Q: The target is an NAD(P)-binding domain-containing protein from Hypocreales.

Target sequence: MHIFISGATGRNGRIALDNALSRNHTVTVLTRNPSSLPSNPNLTIIQGSPSSQQDVQTALSTPSPPSSILITLNQRRTSDNPFAPLSPDSPPDLLASTTRVLLAAIAATPFAHPPKIVLNSIFGARESWKNLSWAFRAVLDHSTMKYAVKDHNNTDVLIRESGVPFVLARAPRLTDGPAAKVKVWPENGQGCGWNVTMSRESLGAWLITAAESNEWDGKSPVLTN

Starting minibinder: MSAERRRLLRELYEAYEEIADLQEELTPEEREEVPRIIRTEDKNLRRVVERLQRILRRVRRRR

Backbone model:
């Protein structure tokens, strides 16, 4: 299939890109830094910004319109610590603002069939907030991560209200390690237990599986290993 | 929010994250203890942090 990935230079996005290419999909990426990505005959690299509707439309048309669109953009902090400040070039509404641009670009692109958006969402977005432990909710509410939670909540609403087909992958805290079995839970995370982690390798593979399958269309599952 | 409360929340996050990374090294008893600590709403944040840090010290001694 043909896939567009926004955010392919991030840790999660790169793993998703590598999975898509290893499964013989064709991929277009939009990045401000094309030199960070490898050369591959199935990979088309468009230099540009996810905040530019023209650049996004170019990416959605080159070489052809995708059947799936992966969003792996996220706010960046100066470190992985939830209390680290936002990076200077990462606005608090990065995901929502770029998603508005993407939806406008989708509307301006002739698709034979509606594309599916697969979002790297978070456990804690919308319905899944109440099933986080109180301790973790306290950390999120009193750290820089509150901006990410708000940005993800706003993006969730934008995508649901757009009429574009979607899967919202509500990923928990991510670890480094090999891909492992992924457990899929209701949108509120009920039943997932206290150990709410998954490896970045598992998430990247699952995002491509969600693009390939109709099983989760219109759903927002919480994921764990 | 006070500087001390912010520091305790940072310590809470760090302890929880390290426990999650070391999950395979927890005893069955510790695996039951952790969710009780983090799901019980407790206004004494220092006590919650200390309980998690105590679990981490036990795990580190066994390594």
């Amino acid at each position: 299939m043909h896939i567009f990935i926004s955010g392919a230079t991030g840790r999660n996005g790169r793993i998703a890109l590598d999975n898509a290419l290893s499964r013989n999909h064709t991929v277009t990426v939009l990045t401000r830094n094309p030199s960070s990505l490898p050369s591959n005959p199935n990979l088309t690299i468009i230099q540009g910004s996810p905040s530019s509707q023209q650049d996004v439309q170019t990416a959605l048309s080159t070489p052809s319109p995708p059947s799936s669109i992966l969003i792996t953009l996220n706010q960046r902090r100066t470190s992985d610590n939830p209390f680290a400040p936002l990076s200077p070039d990462s606005p608090p509404d990065l995901l929502a603002s770029t998603t508005r641009v993407l939806l406008a670009a989708i509307a301006a692109t002739p698709f034979a069939h509606p594309p599916k958006i697969v979002l790297n969402s978070i456990f804690g977005a919308r319905e899944s907030w109440k099933n986080l432990s109180w301790a973790f909710r306290a950390v999120l509410d009193h750290s820089t991560m509150k901006y990410a939670v708000k940005d993800h909540n706003n993006t969730d609403v934008l995508i649901r209200e757009s009429g574009v087909p979607f899967v919202l992958a509500r990923a928990p805290r991510l670890t480094d390690g090999p891909a492992a079995k992924v457990k899929v839970w209701p949108e509120n995370g009920q039943g997932c237990g206290w150990n709410v982690t998954m490896s970045r390798e598992s998430l990247g593979a699952w995002l491509i599986t969600a693009a390939e399958s109709n099983e989760w269309d219109g759903k927002s599952p919480v994921l764990t290993n | 929010m006070s500087a001390e409360r912010r520091r305790l929340l940072r310590e809470l996050y760090e302890a929880y994250e390290e426990i999650a990374d070391l999950q395979e090294e927890l005893t069955p008893e510790e695996r039951e203890e952790v969710p009780r600590i983090i799901r019980t709403e407790d206004k004494n944040l220092r006590r919650v942090v200390e309980r998690l840090q105590r679990i981490l010290r036990r795990v580190r001694r066994r390594r």

All structures and binding effects here are computed, not measured. What does changing binder glutamate 41 to lysine do?

A: The mutation is predicted to be tolerated, with no gain, so the starting design remains the parent. Loop residue Glu41 rests against target Trp134, whereas lysine finds no steady partner. The glutamate contact seems to contribute little.

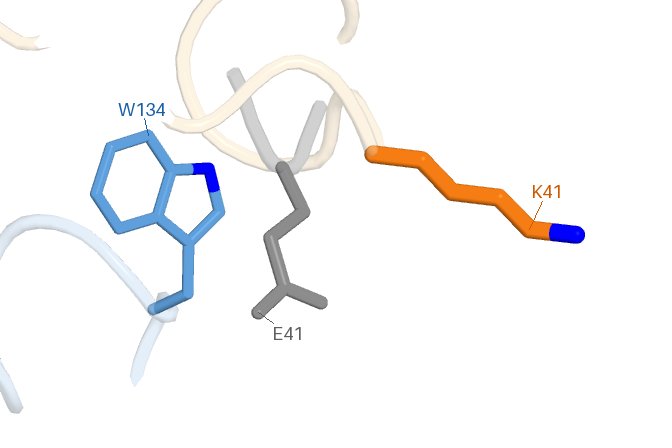
Glutamate 41 to lysine near target Trp134, with the old side chain gray, the new one orange and the target blue. These views use one predicted model apiece and draw its polar contacts as dashes; the text goes by what most predictions agree on, which may be fewer bonds.

Q: What about arginine 10 to valine, leucine 12 to lysine and glutamate 41 to arginine?

A: Predicted affinity falls sharply. In the parent, these positions touch target Phe83, Ala135 with Val139, and Trp134, respectively; the mutant cannot be placed reliably. A charged lysine facing nonpolar Ala135 and Val139 is a plausible cause, though not an isolated one.

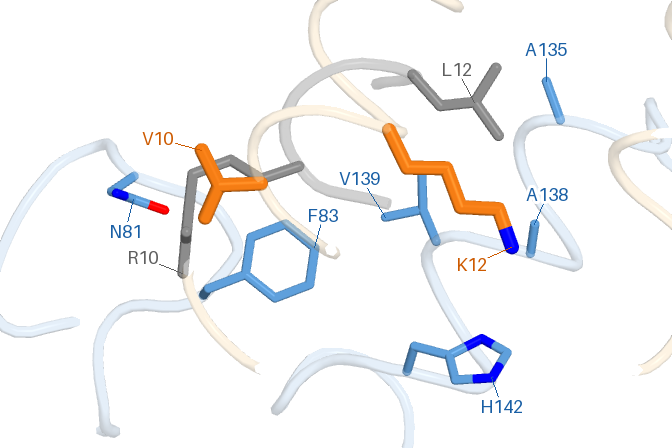
Leucine 12 to lysine and arginine 10 to valine, with target Phe83, Ala135 and Val139.

Q: And valine 34 to arginine, isoleucine 38 to threonine and leucine 45 to isoleucine?

A: This mutant is far less likely to bind, by the model, and its placement is uncertain. The parent's Val34 and Ile38, in the second helix, both lie against target Trp194, while Leu45 only grazes target Trp134. Polar replacements may spoil the hydrophobic cover around Trp194.

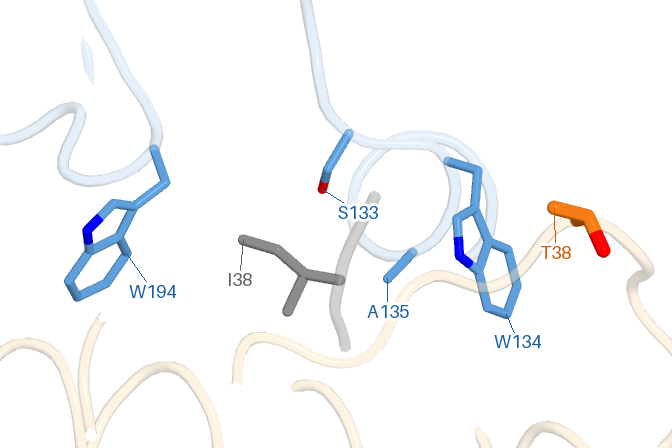
Isoleucine 38 to threonine, overlaid on the parent's pose, with target Ser133, Trp134, Ala135 and Trp194.

Q: How does glutamate 41 to proline fare?

A: Predicted affinity rises greatly, and this mutant becomes the parent. Proline keeps the contact with target Trp134, although binder Leu12, Arg39 and Val48 lose interactions. The contacts alone don't explain the gain; proline may stiffen the loop in a shape that suits the tryptophan ring.

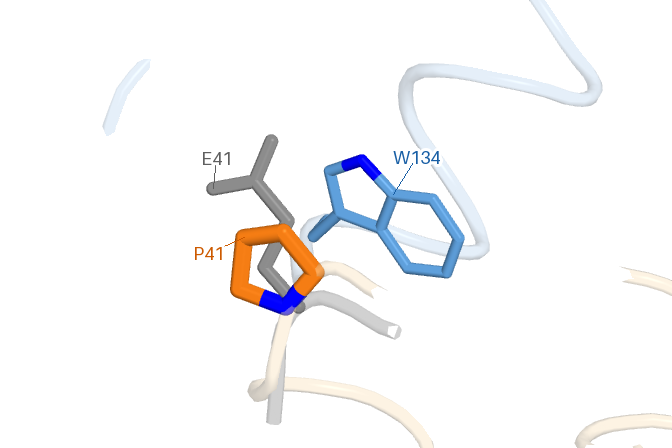
Glutamate 41 to proline beside target Trp134.

Q: What about its neighbor, aspartate 42 to serine?

A: Predicted affinity is about level, and the parent stays. Serine sits against target Trp134, which aspartate only brushes. Gains elsewhere may be offset by binder Tyr16 losing its packing against target Trp194.

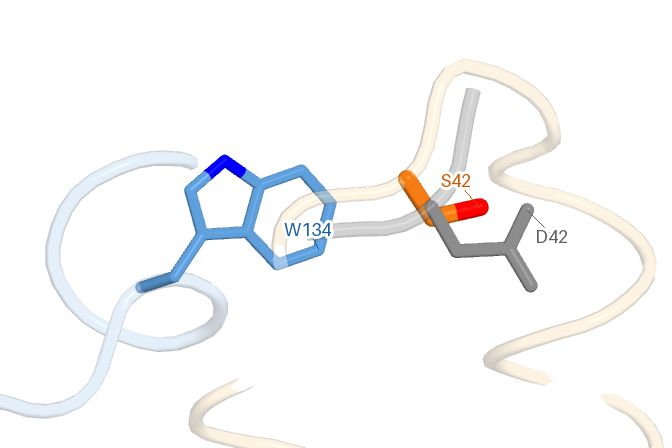
Aspartate 42 to serine beside target Trp134.

Q: What happens with leucine 12 to tryptophan, isoleucine 19 to leucine and arginine 31 to tryptophan?

A: The set is predicted to destabilize the complex. Binder Trp12 spreads over target Ala135, Phe136 and Val139, and Trp31 reaches target Trp194 and Asn195, while Leu19 has no steady contact. However, binder Ile38 loses its backbone hydrogen bonds to target Trp134 and Ala135. The added bulk may push the two backbones apart.

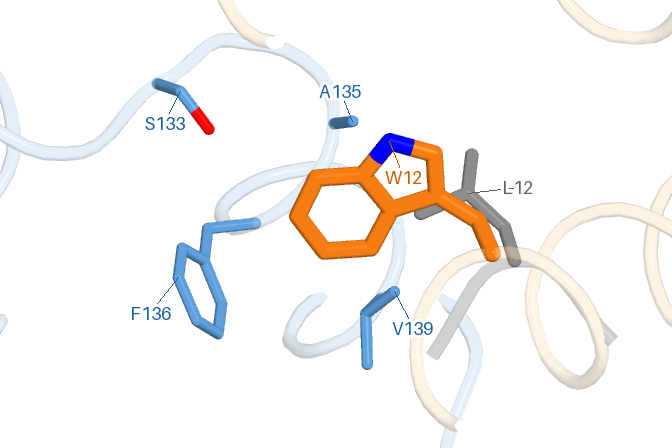
Leucine 12 to tryptophan, with target Ala135, Phe136 and Val139.

Q: And isoleucine 19 to methionine, alanine 20 to serine and leucine 26 to alanine?

A: Predicted affinity falls. A backbone hydrogen bond to target Asn195 shifts from binder position 20 to 19. Positions 26 and 16 stop packing against target Trp194, and binder Glu17 loses its salt bridge to target Arg173. These losses may matter, but no single mutation can be blamed.

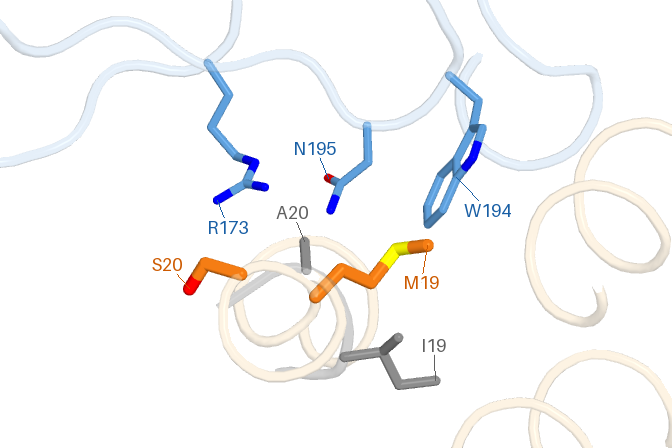
Alanine 20 to serine and isoleucine 19 to methionine, with target Arg173, Trp194 and Asn195.

Q: What does leucine 9 to tyrosine do?

A: It is predicted to stabilize the complex and is carried forward. Leucine, in the first helix, touches target Ala138 and His142. Tyrosine keeps both, reaches target Phe83 and hydrogen-bonds to His142, so a ring with a polar tip appears to suit this partly polar patch.

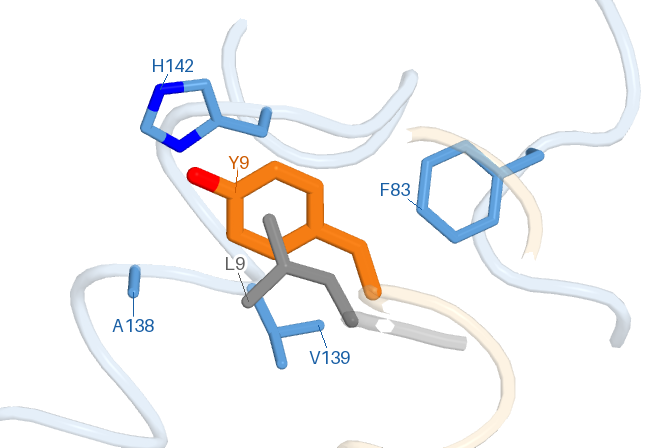
Leucine 9 to tyrosine, with target Phe83, Ala138 and His142.

Q: And aspartate 42 to glutamate?

A: That is predicted to be severely damaging. The longer side chain makes fuller contact with target Trp134, but binder Tyr16 and Ala20 lose their packing against target Trp194. Serine causes some of the same shifts harmlessly, so the contacts don't explain the size of this drop.

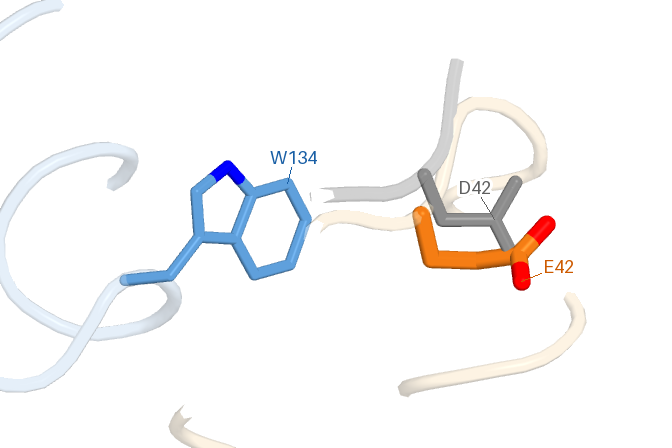
Aspartate 42 to glutamate beside target Trp134.

Q: How about arginine 6 to glutamate with arginine 39 to asparagine?

A: The pair is predicted to be advantageous, and both join the parent. Position 6 gives up a faint contact with target Phe83. Where Arg39 only skims the surface, Asn39 settles against target Ser133 and hydrogen-bonds to the backbone of target Trp134. The shorter amide may fit better, though the two mutations are not separated.

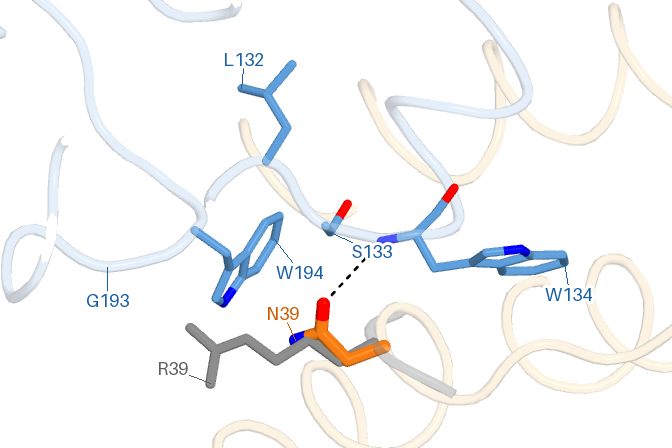
Arginine 39 to asparagine, with target Ser133, Trp134, Gly193 and Trp194.

Q: What about arginine 10 to glutamate?

A: The charge reversal is predicted to be tolerated, and the parent is unchanged. Either side chain leans on target Phe83, suggesting that the aliphatic stem matters more than the charge.

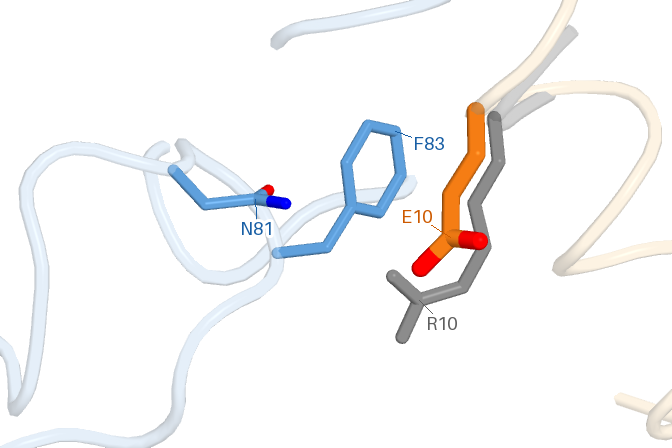
Arginine 10 to glutamate, with target Asn81 and Phe83.

Q: And leucine 12 to isoleucine?

A: The mutant is less likely to bind, by the model. Leucine nestles against target Ala135 and Val139, which isoleucine hardly reaches, and binder Tyr16 loses its hydrogen bond to target Ser133. Branching next to the backbone probably fits this helix-to-helix contact less well.

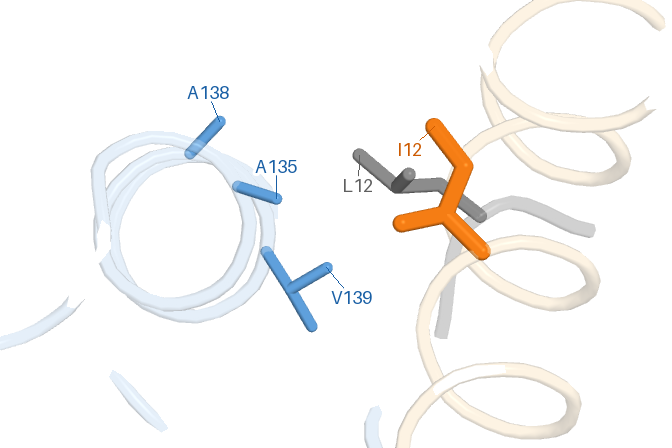
Leucine 12 to isoleucine, with target Ala135, Ala138 and Val139.

Q: How does isoleucine 38 to tryptophan fare?

A: Predicted affinity falls steeply. Tryptophan keeps the backbone hydrogen bonds to target Trp134 and Ala135 but loses contact with target Ser133. Binder Tyr16 also loses its hold on target Ser133 and Ala135, suggesting that the large ring crowds the site.

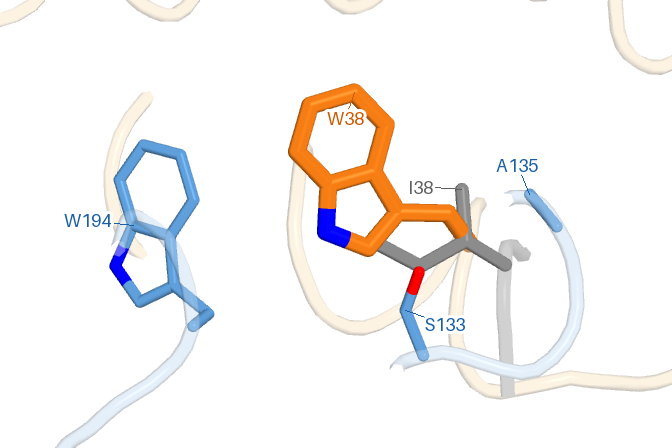
Isoleucine 38 to tryptophan, with target Ser133, Ala135 and Trp194.

Q: What about arginine 10 to methionine with leucine 12 to glutamine?

A: Together they are predicted to destabilize the complex strongly. Position 10 moves from target Phe83 to Asn81 and Pro82. Binder Gln12 trades packing against target Ala135 and Val139 for a hydrogen bond to the Ala135 backbone, probably a poor exchange on a nonpolar surface, though either mutation may contribute.

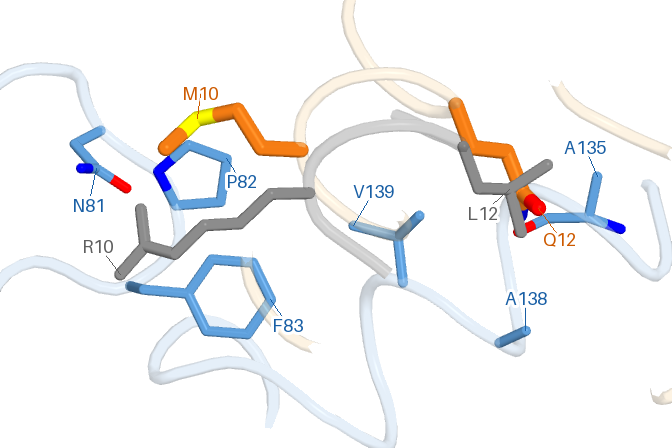
Leucine 12 to glutamine and arginine 10 to methionine, with target Asn81, Pro82, Phe83, Ala135 and Val139.

Q: And tyrosine 13 to tryptophan with valine 34 to alanine?

A: Predicted affinity hardly moves, so neither is kept. Binder Trp13 adds target Phe136 to its contacts with Pro82, Phe83 and Val139, while the shortened Ala34 loses target Trp194. A gain and a loss may cancel, or both may be minor.

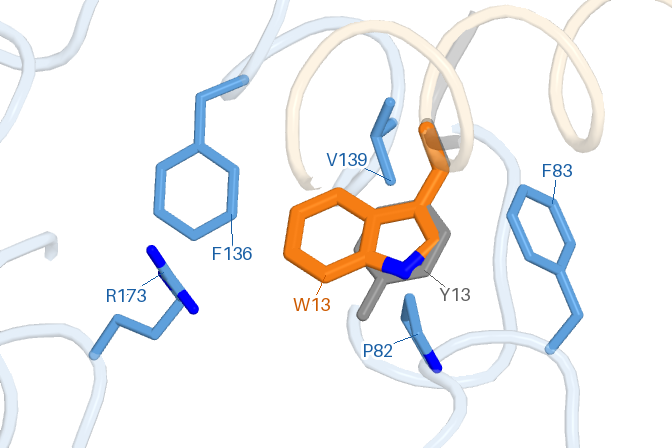
Tyrosine 13 to tryptophan, with target Pro82, Phe83, Phe136 and Val139.

Q: What comes of glutamate 17 to isoleucine, isoleucine 19 to leucine and isoleucine 38 to valine?

A: Predicted affinity rises, making this the parent. Binder Ile17 still lies against target Arg173 without the salt bridge, Leu19 stays marginal, and Val38 keeps isoleucine's contacts. Binder Tyr16 gains packing against target Ser133 and a hydrogen bond to the backbone of target Trp194. The smaller valine may give it room, but the credit belongs to the set.

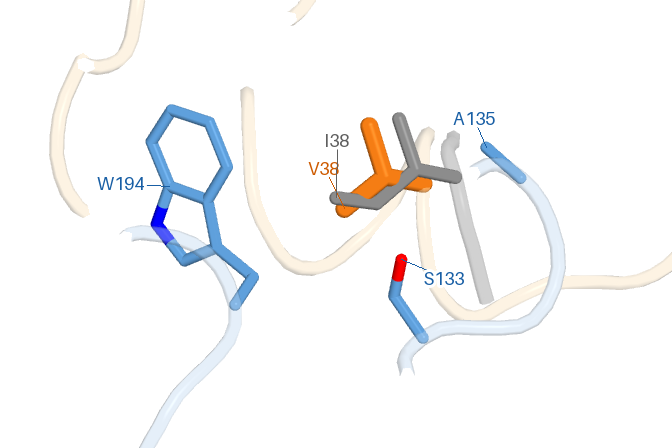
Isoleucine 38 to valine, with target Ser133, Ala135 and Trp194.

Q: How about arginine 10 to methionine, proline 35 to isoleucine and valine 38 to tryptophan?

A: By the model, this mutant is much less likely to bind. All three positions keep their partners, and Met10 adds target Asn81 and Pro82, but binder Tyr16 again loses target Ser133 and Ala135. That echoes the lone tryptophan mutation at 38 and suggests similar crowding.

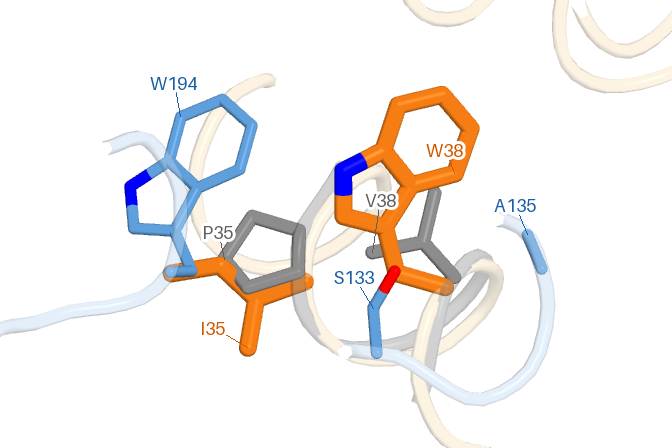
Valine 38 to tryptophan and proline 35 to isoleucine, with target Ser133, Ala135 and Trp194.

Q: And tyrosine 9 to leucine, tyrosine 16 to glutamate and proline 35 to serine?

A: The combination is predicted to be damaging. Binder Leu9 lacks the hydrogen bond to target His142, Glu16 still bonds to target Ser133 but no longer covers Ala135, and Ser35 scarcely meets target Trp194. Undoing the favorable tyrosine at 9 probably accounts for at least part of the loss.

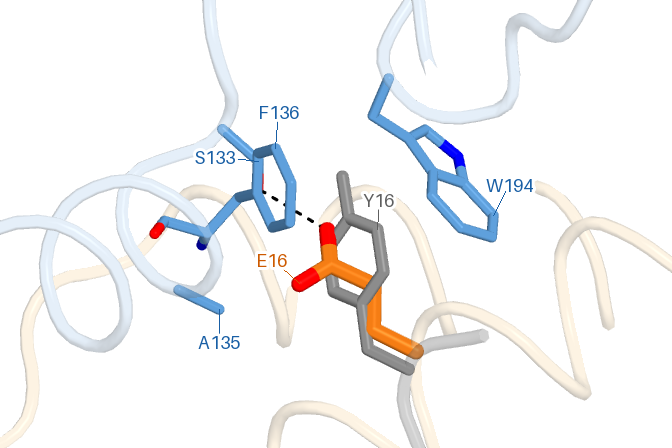
Tyrosine 16 to glutamate, with target Ser133, Ala135, Phe136 and Trp194.

Q: Which design ranks highest overall?

A: The parent carrying Glu6, Tyr9, Ile17, Leu19, Val38, Asn39 and Pro41. Its predicted affinity is far above that of the starting design, and its interface is modelled with confidence.

Final sequence: MSAERERLYRELYEAYIELADLQEELTPEEREEVPRIVNTPDKNLRRVVERLQRILRRVRRRR

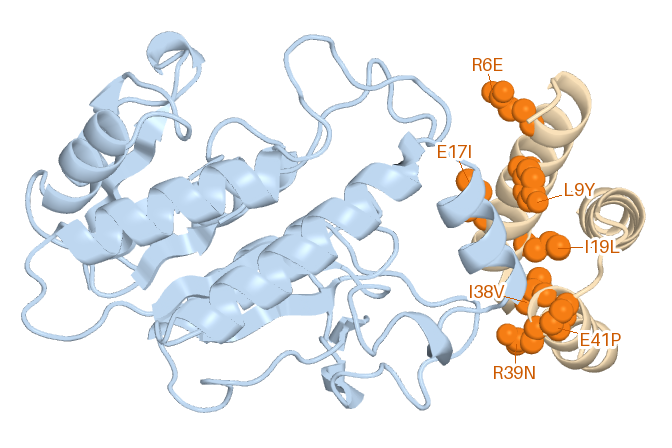
The final complex, with the target pale blue, the binder pale orange and side chains that differ from the start as orange spheres.

Q: What does this target want from a binder?

A: The predictions favor well-fitted, mostly nonpolar cover for the target's helix from Trp134 to His142 and its loop residues Phe83 and Trp194. On the binder's first helix, that means tyrosine at 9 and 16 for both packing and hydrogen bonds, leucine at 12 and an aromatic ring at 13. Position 10 accepts either charge.

On the second helix, they favor valine or isoleucine at 38, bonded through its backbone to target Trp134 and Ala135 and joining binder Val34 and Pro35 around target Trp194. Asparagine at 39 belongs to a favorable pair, and proline at loop position 41, against target Trp134, gives the clearest predicted gain from a single mutation.

The predictions disfavor tryptophan at 38, glutamate at 42 and isoleucine at 12. Polar or bulky residues at 12 also look unfavorable, although they appear only alongside other mutations.